# Redesigning a minibinder against a Spirosoma acetyltransferase

The target is a GCN5-related N-acetyltransferase from Spirosoma, possibly one domain of the full protein. Its binding site spans helices, strands and loops, mixing charged side chains with hydrophobic ones. The structures and binding effects described here, however plausible, are computed predictions rather than measurements.

The target sequence: MRNTNFRSSNYSLYQFEQQDWMALKRIRLEALRLEPALFGSSLEENARLPDTSWQERLAAHNRAYFGLFLPDGDCIGLSAVTQQINLANSVVLIASYIKKQHRGQGLSKLFYDARIEWAKQHGYAKAIVSHRDTNLVSRAASQRAGFQFTHLTERVWPDGTRSNEWFYELIL

The starting binder, 72 residues long: MKTLLEKGVEVLNKAIRDDNKFDEAAKKYLREVFAVIGGDESKVEELAEKHKDALRNGDLEALFEAIQKMAF

The two are predicted to dock like this:
Amino acid sequence: MRNTNFRSSNYSLYQFEQQDWMALKRIRLEALRLEPALFGSSLEENARLPDTSWQERLAAHNRAYFGLFLPDGDCIGLSAVTQQINLANSVVLIASYIKKQHRGQGLSKLFYDARIEWAKQHGYAKAIVSHRDTNLVSRAASQRAGFQFTHLTERVWPDGTRSNEWFYELIL
Amino acid sequence: MKTLLEKGVEVLNKAIRDDNKFDEAAKKYLREVFAVIGGDESKVEELAEKHKDALRNGDLEALFEAIQKMAF
């Protein structure tokens, strides 16, 4: 599935294609700038990446990036799904962001549905998602999407803080 | 060897979850492997680039065999 067109009111969800790499770069860097506490990498690290790094993310067959768009073409959200290493039948859901002014409307469901459908269509048997322990919004969204808690691990986040990452899974 | 493989899975999957630093994580993993087996660490960047897709697709056992061959 190369281009998924889901709609909810004025919003459309599409899978990013190779030509969309600048839009991917822009929304990802915005997410890291505005919500740095939610992600495992920093704005500084990502802003230094060459353009080829953003282009390569969209060329691989074992992952998909989805954008949420207004009718005028403005991208207001990002989410991704990608294969896990050494668990060939599993994917991980990553990089979720919706601009603050568009939150509270259930739009994360569109991203969960698209990523889960992509994983099923590509033959994966399990999806995994994780979040920083303080990210209760992501916890609630994952639980609504049917994910079940599995374990937690401690890690150092880009702000230098050591705290837990919570993991969940969904059998596909 | 099992511990090295398990460590590689953890390190690389963390980079995947962070949607960044996969190449750096792969090089760090390979340096740790080369240090353990006594290999030539100057070849790590070439090996990482040459086998980038295999690393990303999780074929670590085949890659580990290639590392041992190239390291000596």

Each round changes the running best, initially this starting binder, and is compared with it.

1. Ile16Asn, Arg17Gln and Phe22Tyr come first. Binder Ile16 and Phe22 rest against target Ile85, while Arg17 lies on target Val92 and Phe167 and forms a salt bridge with Glu165. The variant scores far below the start, with no reliable pose. Lost charge or hydrophobic contact could be responsible.

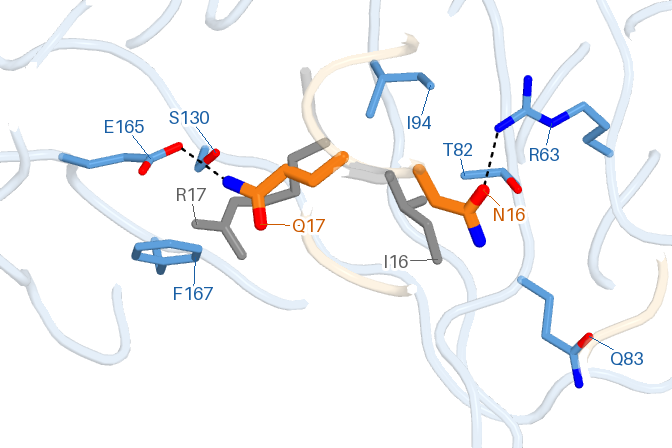
Arg17Gln and Ile16Asn with target Ile94, Glu165 and Phe167; old side chains are gray, new ones orange and target residues blue. Only one of the repeated predictions is pictured each time, with dashes for its possible hydrogen bonds; a bond that most other predictions lack is treated as absent in the text.

2. Asn13Ala and Arg17Ala shorten two side chains on the first helix. Binder Asn13 touches target Gln84 and hydrogen-bonds to the Ile85 backbone, and Arg17 pairs with target Glu165. Predicted binding weakens sharply, and the model cannot place the binder confidently. Alanine can supply neither polar interaction, a likely reason.

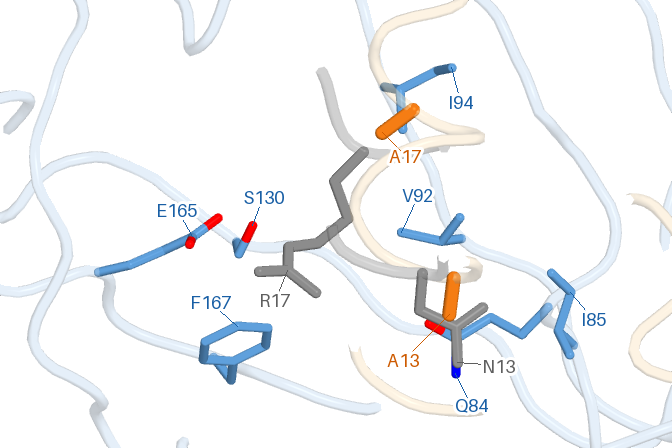
Arg17Ala and Asn13Ala overlaid on the earlier pose, with target Gln84, Ile85 and Glu165.

3. Asp18Tyr comes with Asn20Arg. Binder Asp18 forms a salt bridge with target Arg155 and backbone hydrogen bonds to Arg28 and Ser41; Asn20 also touches that serine. The pair is predicted to be strongly deleterious, and no dependable pose emerges. Removing an acid and adding a base probably suits this arginine-rich surface poorly.

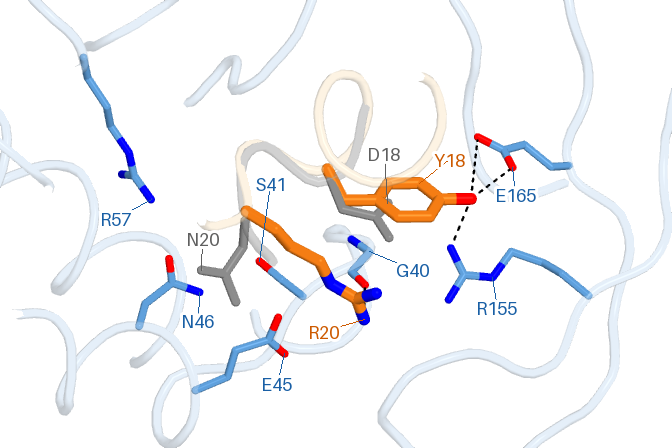
Asp18Tyr and Asn20Arg with target Ser41, Arg57 and Arg155.

4. Ile16Leu and Asp18Ser alter the binder's contacts with target Ile85 and Arg155, respectively. The design scores below the running best. Leu16 still meets target Ile85, and Ser18 keeps the backbone bonds while hydrogen-bonding to target Gly40 and Arg155. A neutral hydrogen bond may be an incomplete substitute for the salt bridge.

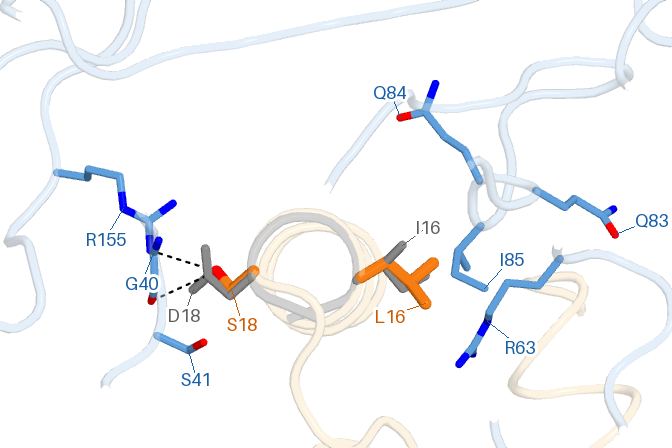
Asp18Ser and Ile16Leu with target Gly40, Ile85 and Arg155.

5. Val9Leu, Asn13Asp and Arg17Leu all fall on the first helix. Binder Val9 grazes target Ile85 and Asn86, Asn13 bonds to the Ile85 backbone, and Arg17 reaches target Glu165. By the model, binding is much less likely, and the pose is uncertain. Leucine at 17 is hydrophobic but cannot pair with an acid, which may contribute.

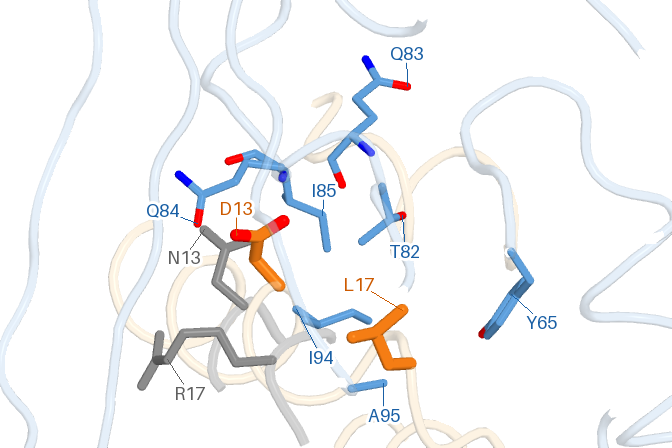
Arg17Leu and Asn13Asp overlaid on the earlier pose, with target Gln84, Ile85 and Ile94.

6. Asn20His and Gly58Asn change two loops. Binder Asn20 sits against target Ser41, and Gly58 only brushes target Ile85 and Asn86. The combination is predicted to strengthen binding and becomes the running best. His20 makes little contact, but Asn58 hydrogen-bonds to target Asn62 and the Gln83 backbone. Those bonds may explain the gain, though binder Asp19 and Lys21 also acquire salt bridges, with target Arg63 and Glu56 respectively.

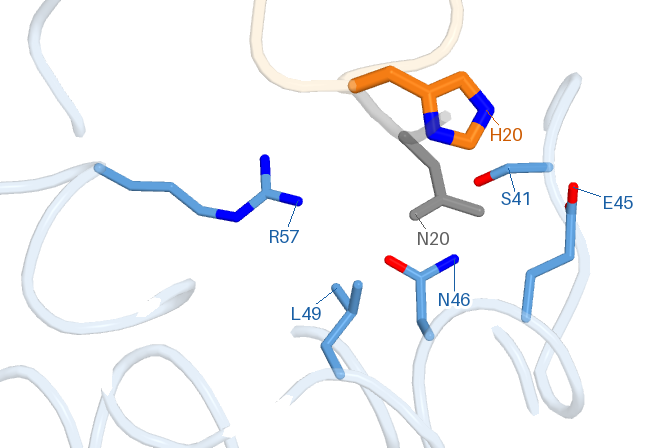
Asn20His with target Ser41, Glu45 and Arg57.

7. His20Asn restores the original residue where histidine skims target Ser41, Glu45, Arg57 and Arg63, and Ala71Leu alters a position with no steady target contact. The result scores below the running best. Asn20 hydrogen-bonds to target Ser41, Leu71 stays clear, and binder Asp19 loses its bridge to target Arg63. These contacts offer no firm explanation.

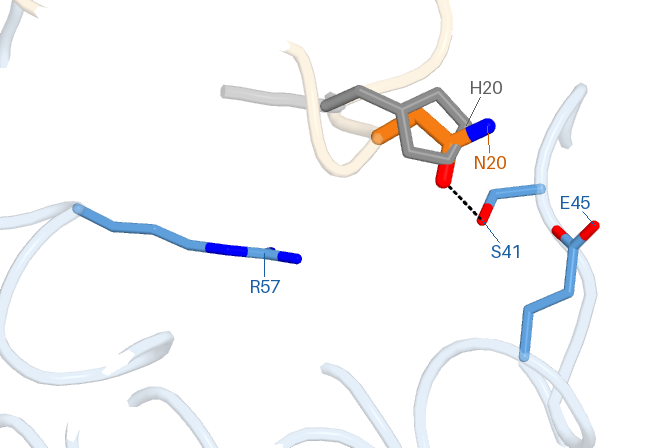
His20Asn with target Ser41, Glu45 and Arg57.

8. Arg17Glu reverses the charge facing target Glu165, and Asn58Thr replaces the amide bonded to target Asn62 and Gln83. Predicted binding is far weaker, with no trustworthy pose. Repulsion between the acids is plausible, and threonine may not reach asparagine's partners.

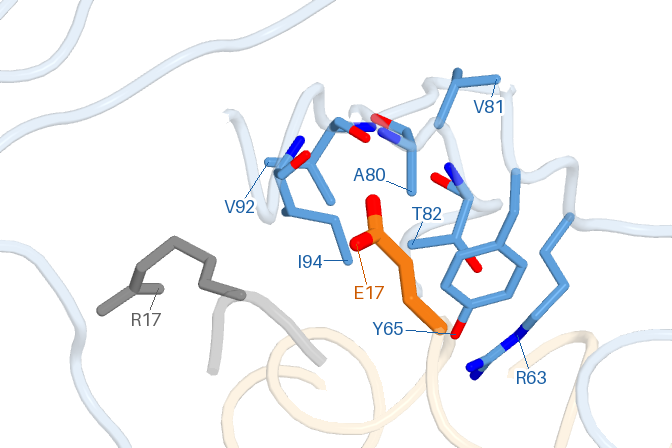
Arg17Glu overlaid on the earlier pose, with target Tyr65, Val92 and Ile94.

9. Asn57Gly and Asn58Gly remove side chains that hydrogen-bond to target His61, and to target Asn62 and Gln83, respectively. The change is predicted to be deleterious. Gly57 makes only glancing contact, while Gly58 bonds backbone to backbone with target Gln84 and Asn86. Lost side-chain bonds and a floppier loop may outweigh that.

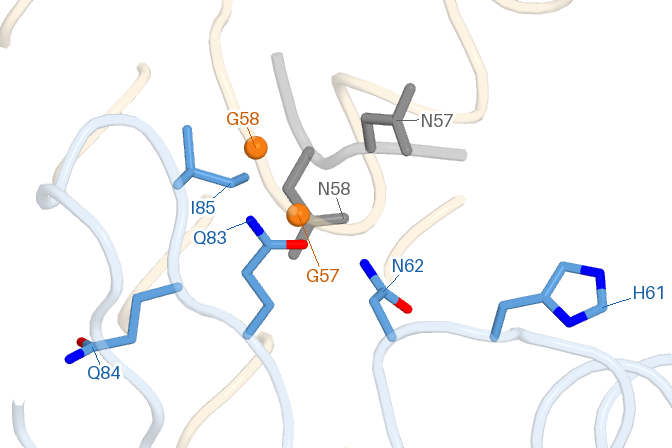
Asn58Gly and Asn57Gly with target His61, Asn62 and Gln83.

10. Arg17Tyr, Asp18Glu and Arg56Phe arrive together. Binder Arg17 and Asp18 pair with target Glu165 and Arg155, and the backbone of binder Arg56 bonds to target Asn62. The trio scores far lower and finds no convincing pose. Glutamate preserves the charge at 18, so its extra length or either aromatic could be the cause.

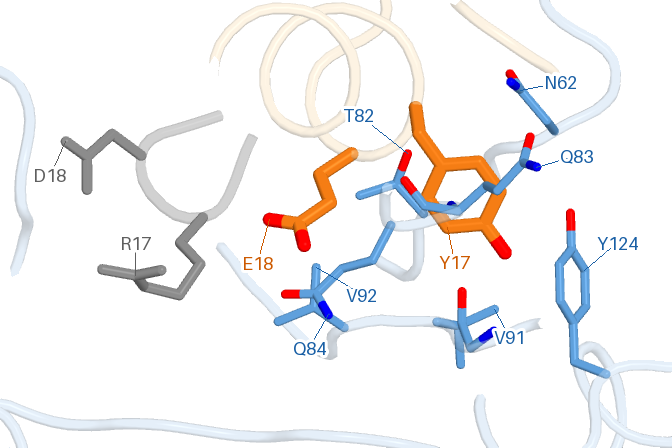
Arg17Tyr and Asp18Glu overlaid on the earlier pose, with target Thr82, Gln84 and Val92.

11. His20Asn, at the light contact near target Ser41, is now paired with Arg56Lys, whose old residue bonds through its backbone to target Asn62. The model rates binding less likely. Asn20 again hydrogen-bonds to target Ser41, but Lys56 hardly reaches Asn62, and binder Asn57 lets go of target His61. The end of the third helix may be less well seated.

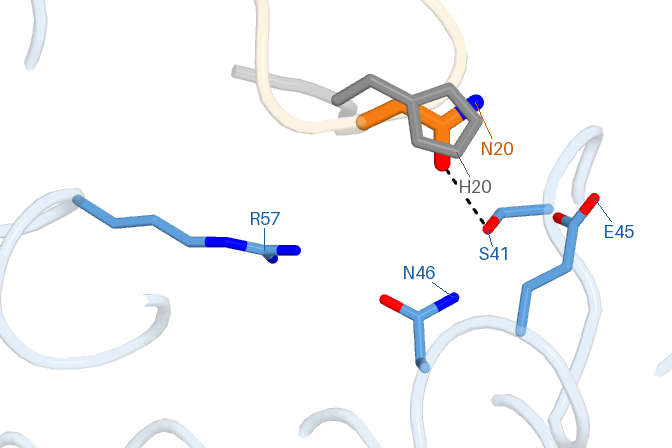
His20Asn with target Ser41, Glu45, Asn46 and Arg57.

12. Asp18Phe replaces the acid paired with target Arg155, and Asn57Gly drops the side chain bonded to target His61. The variant falls far below the running best, with no settled pose. An uncharged ring probably fits badly beside target Gly40 and Ser41, though the glycine may share the cost.

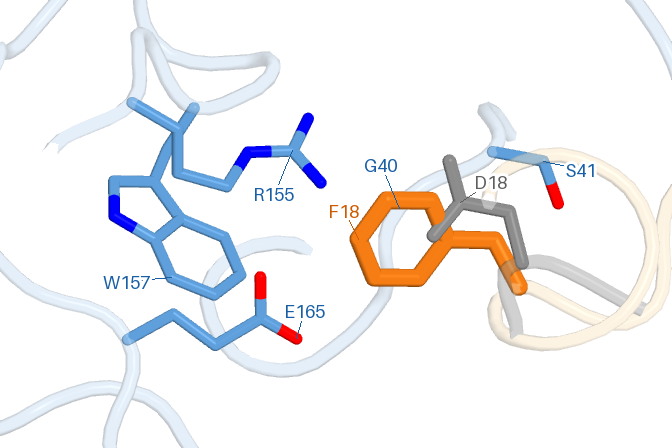
Asp18Phe with target Gly40, Ser41 and Arg155.

13. His20Asn, again at the glancing contact with target Ser41 and Glu45, accompanies Ala26Val, in the second helix without steady target contact. The pair is predicted to be beneficial and is carried forward. Asn20 now hydrogen-bonds to target Glu45, and binder Lys21 forms a salt bridge with it. Val26 stays off the interface. Since His20Asn scored lower with other partners, valine may help indirectly, perhaps through the binder's own packing.

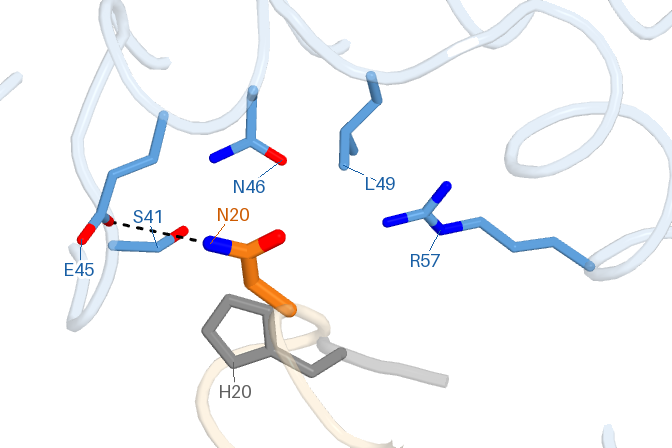
His20Asn with target Ser41, Glu45 and Leu49.

14. Glu6Ala changes a residue with no lasting target contact, and Arg17Trp changes the one spanning target Val92, Phe167 and Glu165. Binding is predicted to weaken greatly, and no reliable pose remains. Arg17 is the likelier loss: it combines a long nonpolar stem with a charged tip, which none of its replacements offers.

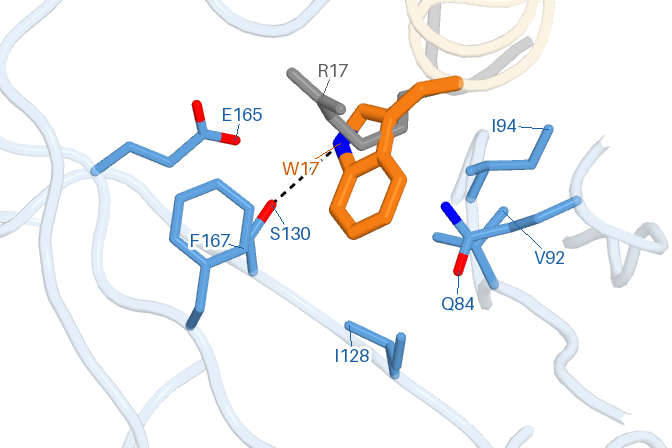
Arg17Trp with target Val92, Glu165 and Phe167.

15. Lys21Leu removes the salt bridge to target Glu45, while Leu60Tyr enlarges a side chain lying against target Ile85. The design scores far below the running best. Leu21 only brushes target Ser53 and Arg57, and Tyr60 still meets Ile85. Binder Arg56 and Asn57 lose hydrogen bonds to target Gln83 and Asn62, so the larger ring may be displacing its neighbors.

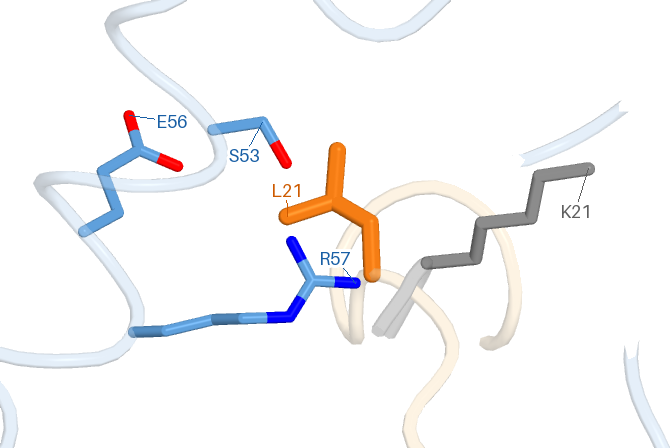
Lys21Leu with target Ser53, Glu56 and Arg57, the old binder overlaid on the new pose.

16. Asp18Gly and Asp19Asn neutralize adjacent acids. Binder Asp18 pairs with target Arg155; Asp19 pairs with target Arg57, hydrogen-bonds to Tyr65 and touches Ile94. The prediction is strongly deleterious, with the binder's placement uncertain. Leaving those target arginines without their partners is the likely cause.

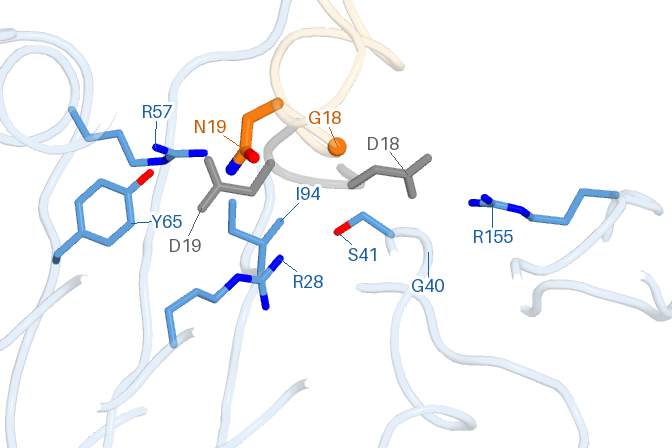
Asp19Asn and Asp18Gly overlaid on the earlier pose, with target Arg57, Tyr65 and Arg155.

17. Asp18Asn alters the partner of target Arg155, while Phe22Tyr and Leu60Phe alter residues resting on target Ile85. By the model, the variant is far less likely to bind and has no clear pose. Asparagine keeps aspartate's shape without its charge, though crowding around target Ile85 could also matter.

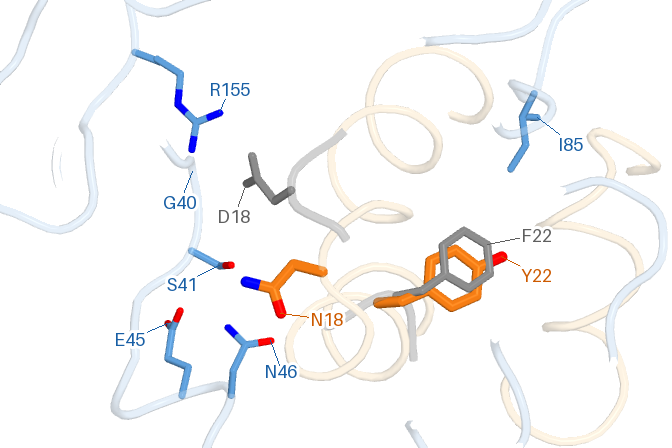
Asp18Asn and Phe22Tyr overlaid on the earlier pose, with target Ser41, Ile85 and Arg155.

18. Lys14Arg, Phe22Gly and Phe72Glu are made together. Binder Lys14 sits near the like-charged target Arg155, Phe22 touches target Ile85, and Phe72 has no steady contact. The design scores above the running best and replaces it. Arg14 lies against target Arg155, as arginines can despite their charge, Gly22 grazes target Leu49, and Glu72 stays clear. Binder Asn13 and Ile16 gain contact with target Gln84, and Arg17 with target Ile94, while Lys21 leaves target Glu45. The first helix may sit more snugly, but no single change can take the credit.

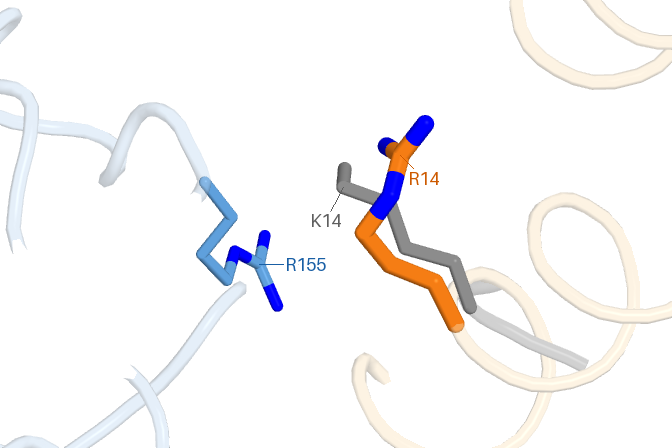
Lys14Arg with target Arg155.

The round 18 design is the best overall, scoring far above the start with a confidently predicted interface. It carries Lys14Arg, Phe22Gly, Ala26Val, Gly58Asn and Phe72Glu.

Its sequence: MKTLLEKGVEVLNRAIRDDNKGDEAVKKYLREVFAVIGGDESKVEELAEKHKDALRNNDLEALFEAIQKMAE

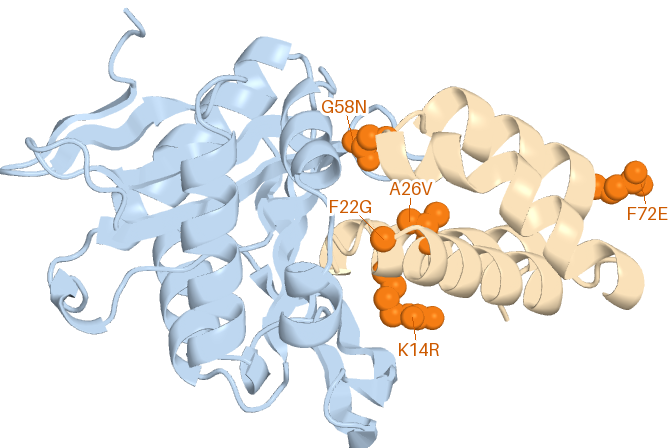
The final complex, with the target pale blue, the binder pale orange and side chains that differ from the start as orange spheres.

The predictions favor a charged core at binder positions 17 to 19. Arginine at 17 lies across target Val92, Ile94 and Phe167 to reach Glu165, while aspartates at 18 and 19 meet target Arg155 and Arg57. Every variant altering this core scored lower, although always with other changes present, and position 19 was changed only once.

Around target Ile85, the favored design places hydrophobic side chains at binder positions 9, 12, 16, 60 and 64, with Asn13 bonding to the target backbone. Asparagines at binder positions 20 and 58 add hydrogen bonds, the first to target Glu45 and the second to target Asn62 and Thr82. Binder Arg56 pairs with target Glu56, and the ring at binder position 22 appears dispensable.

The predictions argue against neutralizing or reversing the core charges, putting aromatic rings at binder positions 17, 18 or 60, and stripping the side chains from both 57 and 58.